User: The target is a Verruc_Plancto-restricted protein from a Verrucomicrobiota bacterium.

Target sequence: MPDEKFTTAVENIIARDQRYHPDSYDFVQSALIYTQEKIKQTRGKIGHVSGQELLEGIKEYALNEFASMATMVFAEWGITRCEDFAEIVFNMVEEGMLSKTDQDSKEDFRKGFDFYEAFTKPFLPPSKR

Starting minibinder, 70 residues: MTEQEKIILYKRASLTVSKWIKNPEVLKKFLKEFIEWGKEQIEENKDSEEFVKEMKKYIAKYEKLIEELN

This is the structural model for those sequences.
């Protein structure tokens, strides 16, 4: 359950940017936490998560949370490509919900995964692949 | 993905779907798509009694949830 500070921050973002459903911000925050825990298990400590690492974590977390329906859920939230995740992340940075380094840019997200290849194709019956 | 990995993912998603999908019409659409996929998987894996049993269990759960959303 998000706290009031998180809810207020999302309301501030939505007041100036209505492209993305409020729940998408909670999702991206949860996916970042998932990614940080995974990196901690691999590296033994938590460090900065790159845009590419976050995108990979978003893909894995979305499969865990929605399975093959991830594309449909994201579409309902206004998210149709990885660049939309960049917009969400940078809205969160602007509102102070996340931090970024000078190396972080929206361009890191433009060459992200394809939603069909990530969420639809693997679940098709063998006869339709 | 193996069929077991797909079932694990769908089982996990069925436990969390209402956490993320607040709009009842979207939730019903998600559940209906799972049911159609599940019926297809039952037919393709009809020789595995355990797979069929597990898949029917989740289909029934989602059919009940759809009724509760109407």
């Amino acid at each position: 359950m998000p706290d009031e500070k998180f809810t207020t921050a999302v309301e501030n973002i939505i007041a100036r940017d209505q492209r993305y459903h409020p729940d998408s911000y909670d999702f991206v925050q949860s996916a970042l936490i998932y990614t940080q825990e995974k990196i901690k298990q691999t590296r033994g400590k938590i460090g900065h998560v790159s845009g590419q690492e976050l995108l990979e974590g978003i893909k894995e977390y979305a499969l865990n949370e929605f399975a093959s329906m991830a594309t449909m859920v994201f579409a309902e939230w206004g998210i149709t490509r990885c660049e939309d995740f960049a917009e969400i992340v940078f809205n969160m940075v602007e509102e102070g919900m996340l931090s970024k380094t000078d190396q972080d840019s929206k361009e890191d997200f433009r060459k992200g995964f394809d939603f069909y290849e990530a969420f639809t194709k693997p679940f098709l019956p063998p006869s339709k692949r | 993905m193996t069929e077991q990995e797909k079932i694990i993912l769908y089982k996990r998603a069925s436990l969390t779907v209402s956490k993320w999908i607040k709009n009842p019409e979207v939730l019903k659409k998600f559940l209906k798509e799972f049911i159609e996929w599940g019926k297809e998987q039952i037919e393709e894996n009809k020789d595995s009694e355990e797979f069929v049993k597990e898949m029917k269990k989740y289909i029934a759960k989602y059919e009940k949830l759809i009724e509760e959303l109407n």

What is the site like?

Reply: It is mostly helical, with a hydrophobic patch (Phe66, Met69, Met72, Val73), acidic residues such as Glu65 and Glu76, and a stretch from Pro122 to Arg129 that ends in basic residues. All structures and changes in binding here are computed, not measured. Each variant is made from the best design so far, called the template, and compared with it.

User: I need a binder at least as good as the template. Does L9M clear that bar?

Reply: Yes, it is predicted to match it. In helix 1, the binder's Leu9 rests on target Phe123. Methionine keeps that contact and also reaches target Leu63, but the extra reach brings no evident benefit, so leucine stays.

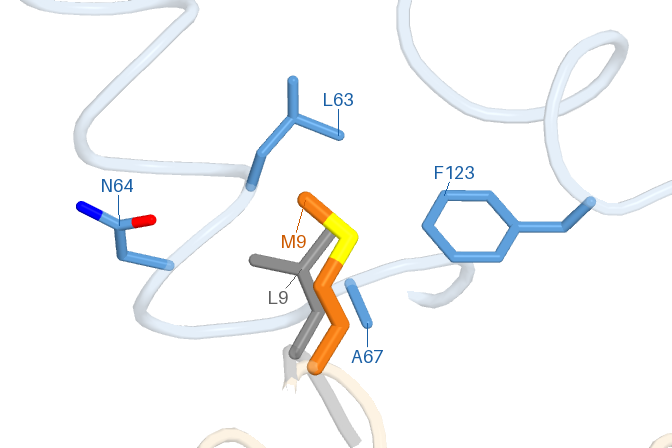
L9M, with the old side chain gray, the new one orange, and target Leu63, Asn64, Ala67 and Phe123 blue. Here and below, any dashes link polar atoms that lie close in one sampled model; the text follows the consensus of the predictions, so the two can differ.

User: How does R12Q fare against the template?

Reply: About equally, by prediction. The binder's Arg12, in helix 1, lies against target Asn64, which glutamine only grazes. Binder Tyr10 also loses its contacts with target Ala67, Ser68 and Phe123, apparently at little cost. The template is unchanged.

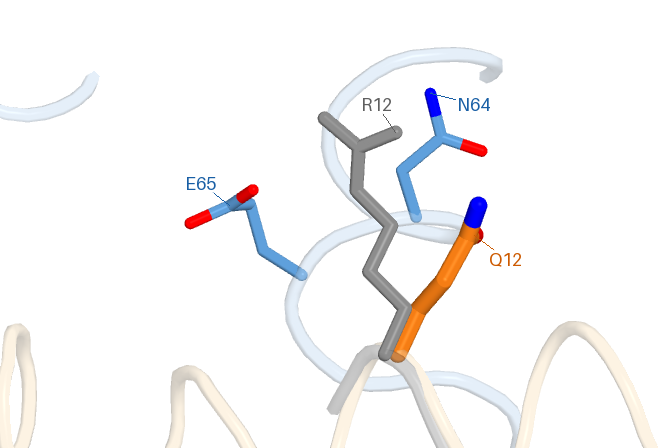
R12Q beside target Asn64 and Glu65.

User: Say whether E40D raises binding.

Reply: It doesn't; predicted binding is flat. The binder's Glu40, in helix 2, leans on target Pro125, whereas the shorter aspartate forms a salt bridge with target Lys128. Exposed charge pairs often gain little because water competes for them, which may apply here. Glutamate stays.

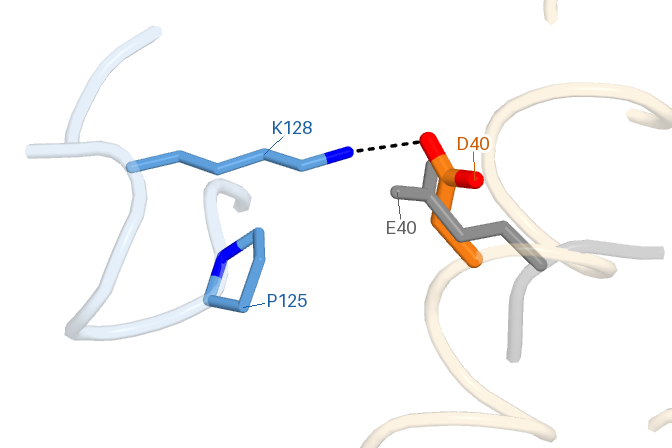
E40D near target Pro125 and Lys128.

User: Is A13G with V26N at least as good as the template?

Reply: No, it is predicted to fall short and is dropped. The binder's Ala13 in helix 1 sits on target Phe66, and its Val26 in helix 2 on target Glu76. The variant cannot be placed reliably, so its contacts are unknown. Glycine may loosen the helix and asparagine gives up nonpolar surface, but their effects cannot be separated.

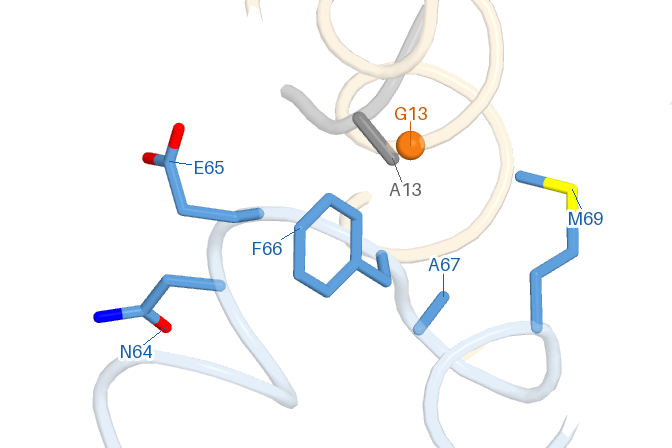
A13G with target Glu65, Phe66 and Met69.

User: How does E40S compare?

Reply: It fares about equally in the predictions and is not kept. Serine gives up the contact between binder Glu40 and target Pro125 and finds no lasting replacement. Together with the aspartate result, this suggests that neither length nor charge matters much here.

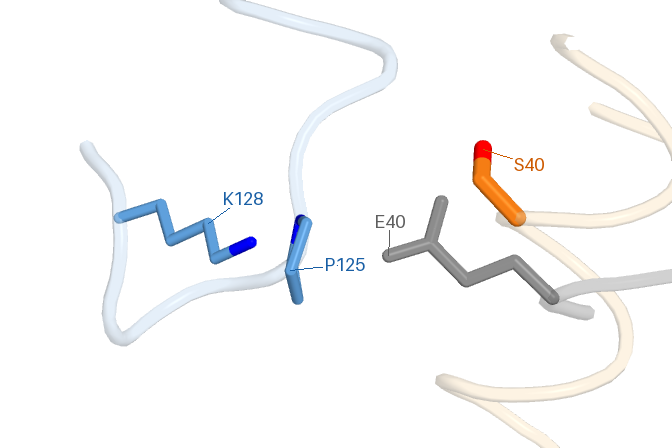
E40S near target Pro125 and Lys128.

User: Does R12N raise binding?

Reply: It doesn't; computed binding is level. Like glutamine, asparagine only brushes target Asn64, so the closer fit and positive charge of binder Arg12 seem dispensable. With nothing gained, arginine remains.

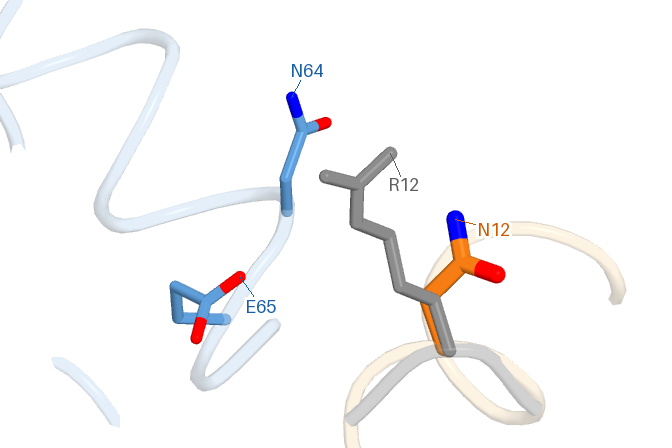
R12N beside target Asn64 and Glu65.

User: Does L9I with A13R at least match the template?

Reply: No, its predicted binding falls short, and neither substitution is kept. These helix 1 positions normally meet target Phe123 and Phe66, respectively, but the variant has no dependable placement. Arginine may be too large for alanine's space, and the branched isoleucine suits helices less well than leucine. Either could be responsible.

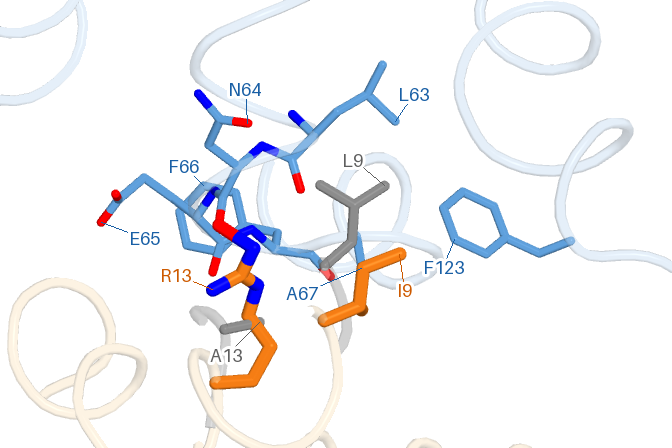
A13R and L9I with target Leu63, Phe66 and Phe123.

User: How does F30Q fare?

Reply: Far worse, according to the prediction, so the template stands. The binder's Phe30, in helix 2, nestles against target Met69 and Met72, and with glutamine no convincing complex emerges. Methionines pair well with nonpolar side chains, so a polar amide probably covers this patch poorly.

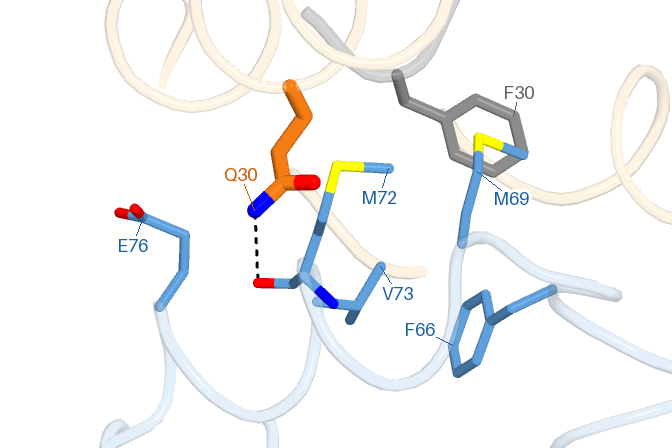
F30Q facing target Met69, Met72 and Val73.

User: Say whether W20R with F34L raises binding.

Reply: It doesn't; it lowers predicted binding and is set aside. The binder's Trp20, in helix 1, lies among target Asp26, Phe27, Ser30, Tyr61, Phe66 and Trp77 and hydrogen bonds to Glu65. Binder Phe34, in helix 2, only skims target Met69. The variant's position is uncertain. Losing the broad indole ring from an aromatic pocket is a plausible cause, though this pair does not isolate it.

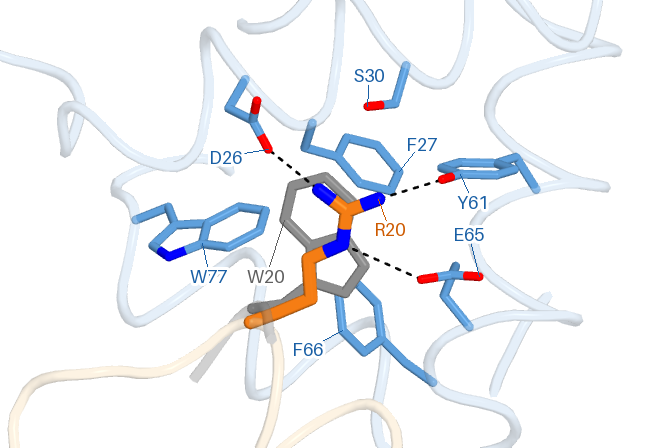
W20R among target Phe27, Tyr61, Glu65, Phe66 and Trp77.

User: Does I21M with K29Y meet the template's standard?

Reply: No, it is expected to bind less well and is discarded. The binder's Ile21, in a loop, touches target Val73, and its Lys29, in helix 2, lies along target Met72. The new side chains may fit these spots less neatly, but without a trustworthy model of the complex, contacts cannot explain the loss.

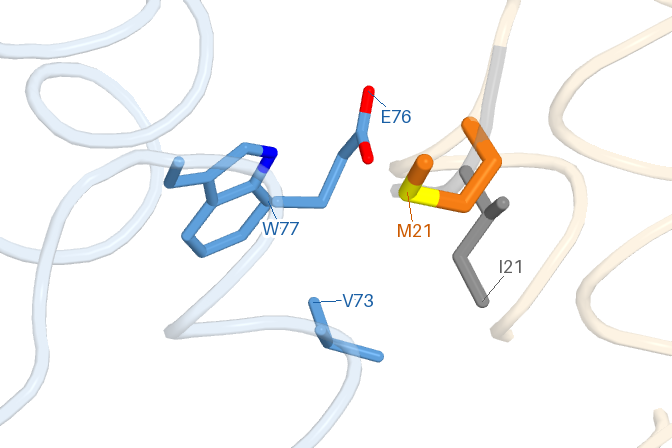
I21M near target Val73, Glu76 and Trp77.

User: Briefly, how does A13Y with W37V fare?

Reply: It is predicted to fare worse, leaving the template as it is. Binder Ala13 fits against target Phe66, while binder Trp37, in helix 2, hydrogen bonds to the backbone of target Phe123. How the variant would sit is unclear. Tyrosine may crowd the first site, and valine's side chain cannot donate the hydrogen bond at the second.

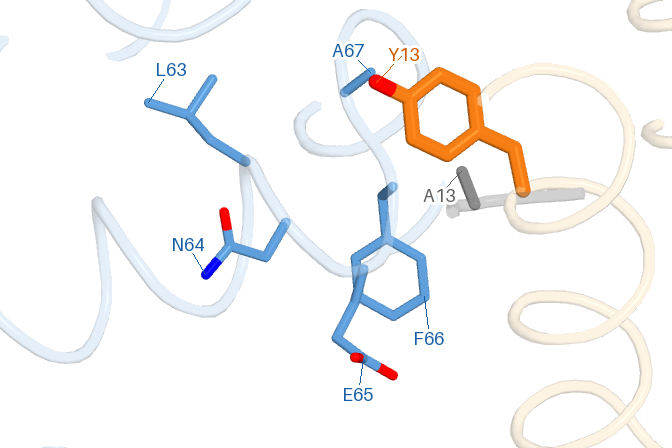
A13Y with target Glu65, Phe66 and Ala67.

User: Do L9S and K19L together raise binding?

Reply: They don't; modelled binding drops, and both are left behind. In helix 1, binder Leu9 covers target Phe123, and binder Lys19 lightly touches target Tyr61 and Glu65. No reliable arrangement is found for the variant. Serine sheds hydrophobic surface and leucine removes a positive charge near an acid, so either might hurt.

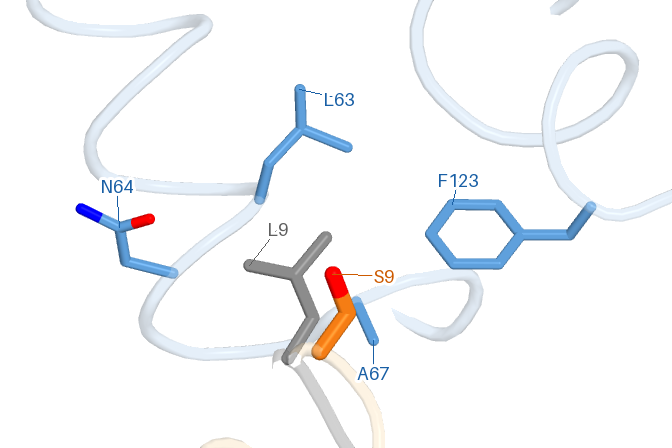
L9S with target Leu63, Ala67 and Phe123.

User: Does Y10F clear the bar set by the template?

Reply: Yes, it is predicted to surpass it and becomes the template. The binder's Tyr10, in helix 1, contacts target Ala67 and Phe123 and hydrogen bonds to Ser68. Phenylalanine lacks the hydroxyl and holds no consistent contact, so local interactions do not explain the gain.

The helix may instead settle differently: binder Val17 now meets target Phe66 and Met69, and binder Leu9 reaches target Ala67. Binder Met1 leaves target Pro122, while binder Lys6 leaves target Phe123 and is no longer near Arg129, possibly easing a repulsion.

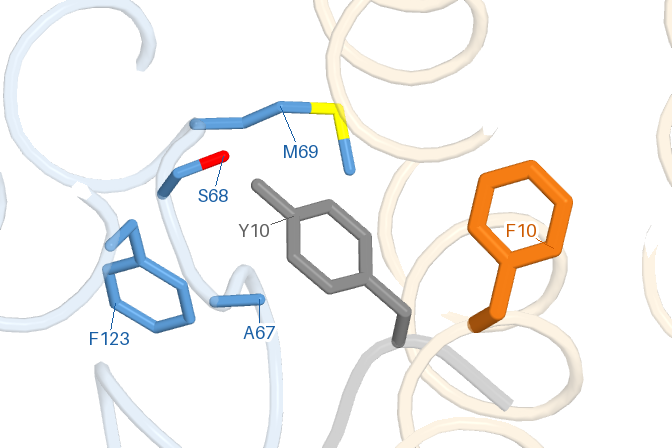
Y10F with target Ala67, Ser68, Met69 and Phe123.

User: How does F34E fare against this template?

Reply: It fares better in the prediction and is carried forward. The binder's Phe34 now rests on target Ala67 and Met69. Glutamate still lies against Met69 and adds a hydrogen bond to target Ser68, so it may suit this boundary between nonpolar and polar surface. Elsewhere, binder Trp20 gains contact with target Ser30, while binder Leu9 and Phe30 lose target Ala67 and Met69, respectively.

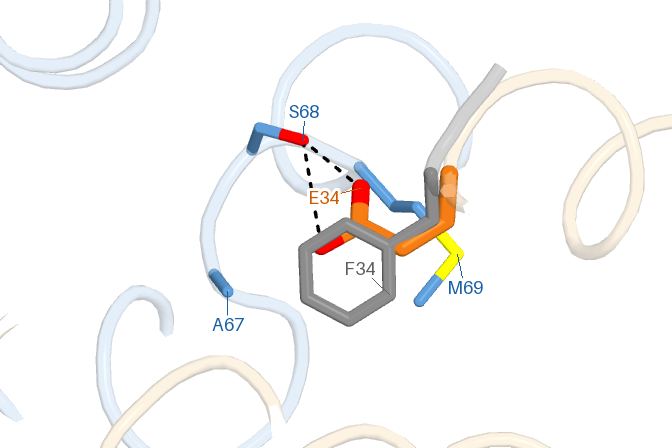
F34E beside target Ala67, Ser68 and Met69.

User: Say whether L31H raises binding.

Reply: It doesn't; predicted binding falls sharply, so leucine stays. The binder's Leu31, in helix 2, only grazes target Met69, and histidine makes no stable contact. Yet binder Arg12, Trp20 and Ile21 lose their respective contacts with target Asn64, Ser30 and Val73. Such scattered losses suggest that leucine supports the binder's own packing, which a polar ring could disturb.

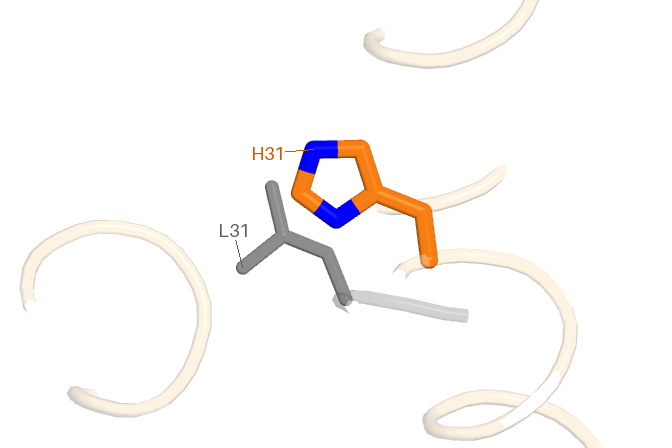
L31H, with no target residue close enough to be drawn.

User: Is F30L with F51H at least the template's equal?

Reply: Yes, it surpasses it in predicted binding, and both substitutions join the template. Binder Phe30 contacts target Met72, Val73 and Glu76, whereas leucine covers Met69, Met72 and Val73. Given the glutamine result, the position seems to need hydrophobicity more than an aromatic ring.

In helix 3, neither Phe51 nor His51 touches the target consistently. Binder Glu3 gains a salt bridge with target Arg129, and binder Lys6 meets target Phe123 and hydrogen bonds to the backbone of Pro122. Neither substitution can be credited alone.

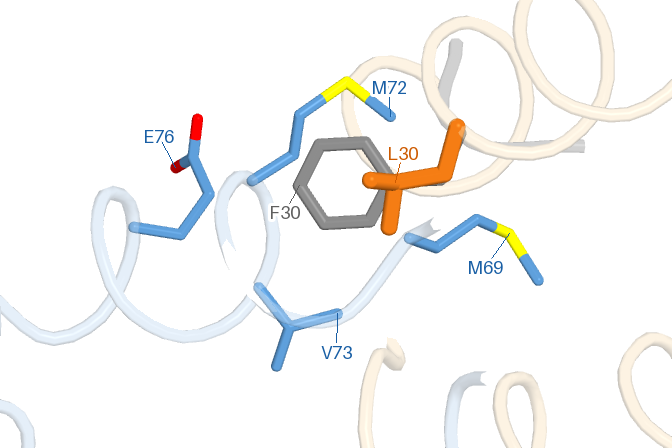
F30L facing target Met69, Met72, Val73 and Glu76.

User: How does E36K with Y58M compare?

Reply: It is predicted to fare far better and becomes the template. Binder position 36, in helix 2, has no lasting target contact before or after. In helix 3, Tyr58 has none either, and Met58 just brushes target Ser68.

Elsewhere, binder Phe10 settles on target Ala67 and Phe123, and binder Lys22 forms a salt bridge with target Asp23. The binder loses its Glu3 salt bridge, its Lys6 hydrogen bond and the contact of its Leu9 with target Leu63. Direct contacts do not explain so large a gain. Altered helix packing or charge balance might, with each substitution's share unknown.

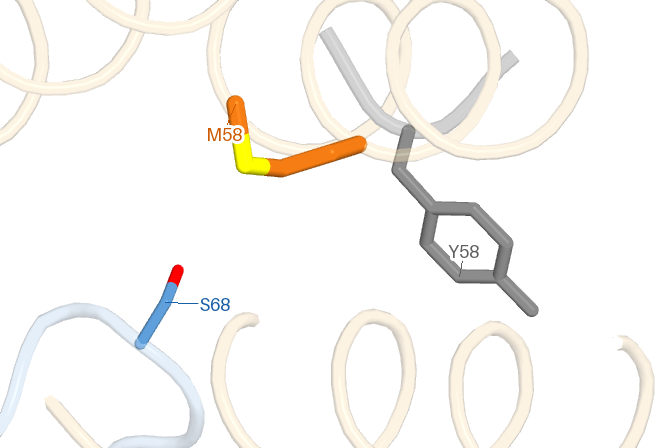
Y58M near target Ser68, with the old binder laid onto the new pose.

User: Which design is best overall?

Reply: The one carrying Y10F, F30L, F34E, E36K, F51H and Y58M. It is predicted to bind far better than the start, and its interface is modelled with confidence.

Final sequence: MTEQEKIILFKRASLTVSKWIKNPEVLKKLLKEEIKWGKEQIEENKDSEEHVKEMKKMIAKYEKLIEELN

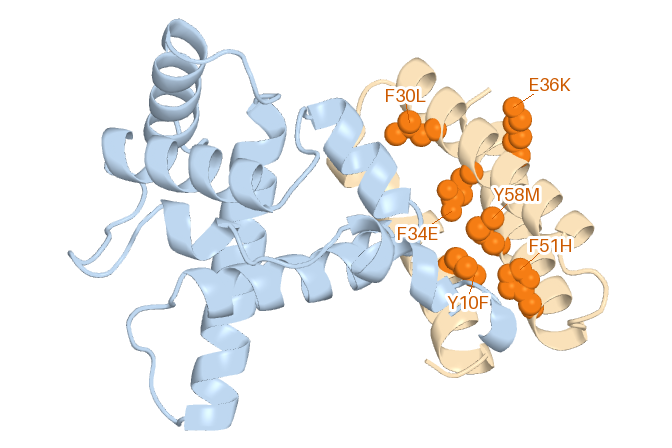
The whole final complex, with the target pale blue, the binder pale orange and side chains that differ from the start as orange spheres.

User: What does this target want from a binder?

Reply: The predictions favor a hydrophobic center. The binder's Trp20 fills the aromatic pocket, its Ala13 and Val17 meet target Phe66, and its Leu9 and Phe10 cover target Phe123, with phenylalanine preferred to tyrosine at 10. Binder position 30 needs a nonpolar side chain against target Met72 and Val73, with leucine beside it at 31.

Around that center, they favor polar partners, most clearly binder Glu34 for target Ser68. In the final model, binder Lys19, Lys22 and Lys29 pair with target Glu65, Asp23 and Glu76, and binder His51 hydrogen bonds to the backbone of target Phe123, though none is tested alone. Binder Lys36 and Met58 are favored as a pair despite little direct contact, while positions 12 and 40 tolerate the smaller polar residues tried.

The predictions argue most strongly against polar replacements such as glutamine at binder position 30 or histidine at 31. More tentatively, because the evidence comes from paired substitutions, they favor keeping the small alanine at 13 and the large tryptophan at 20.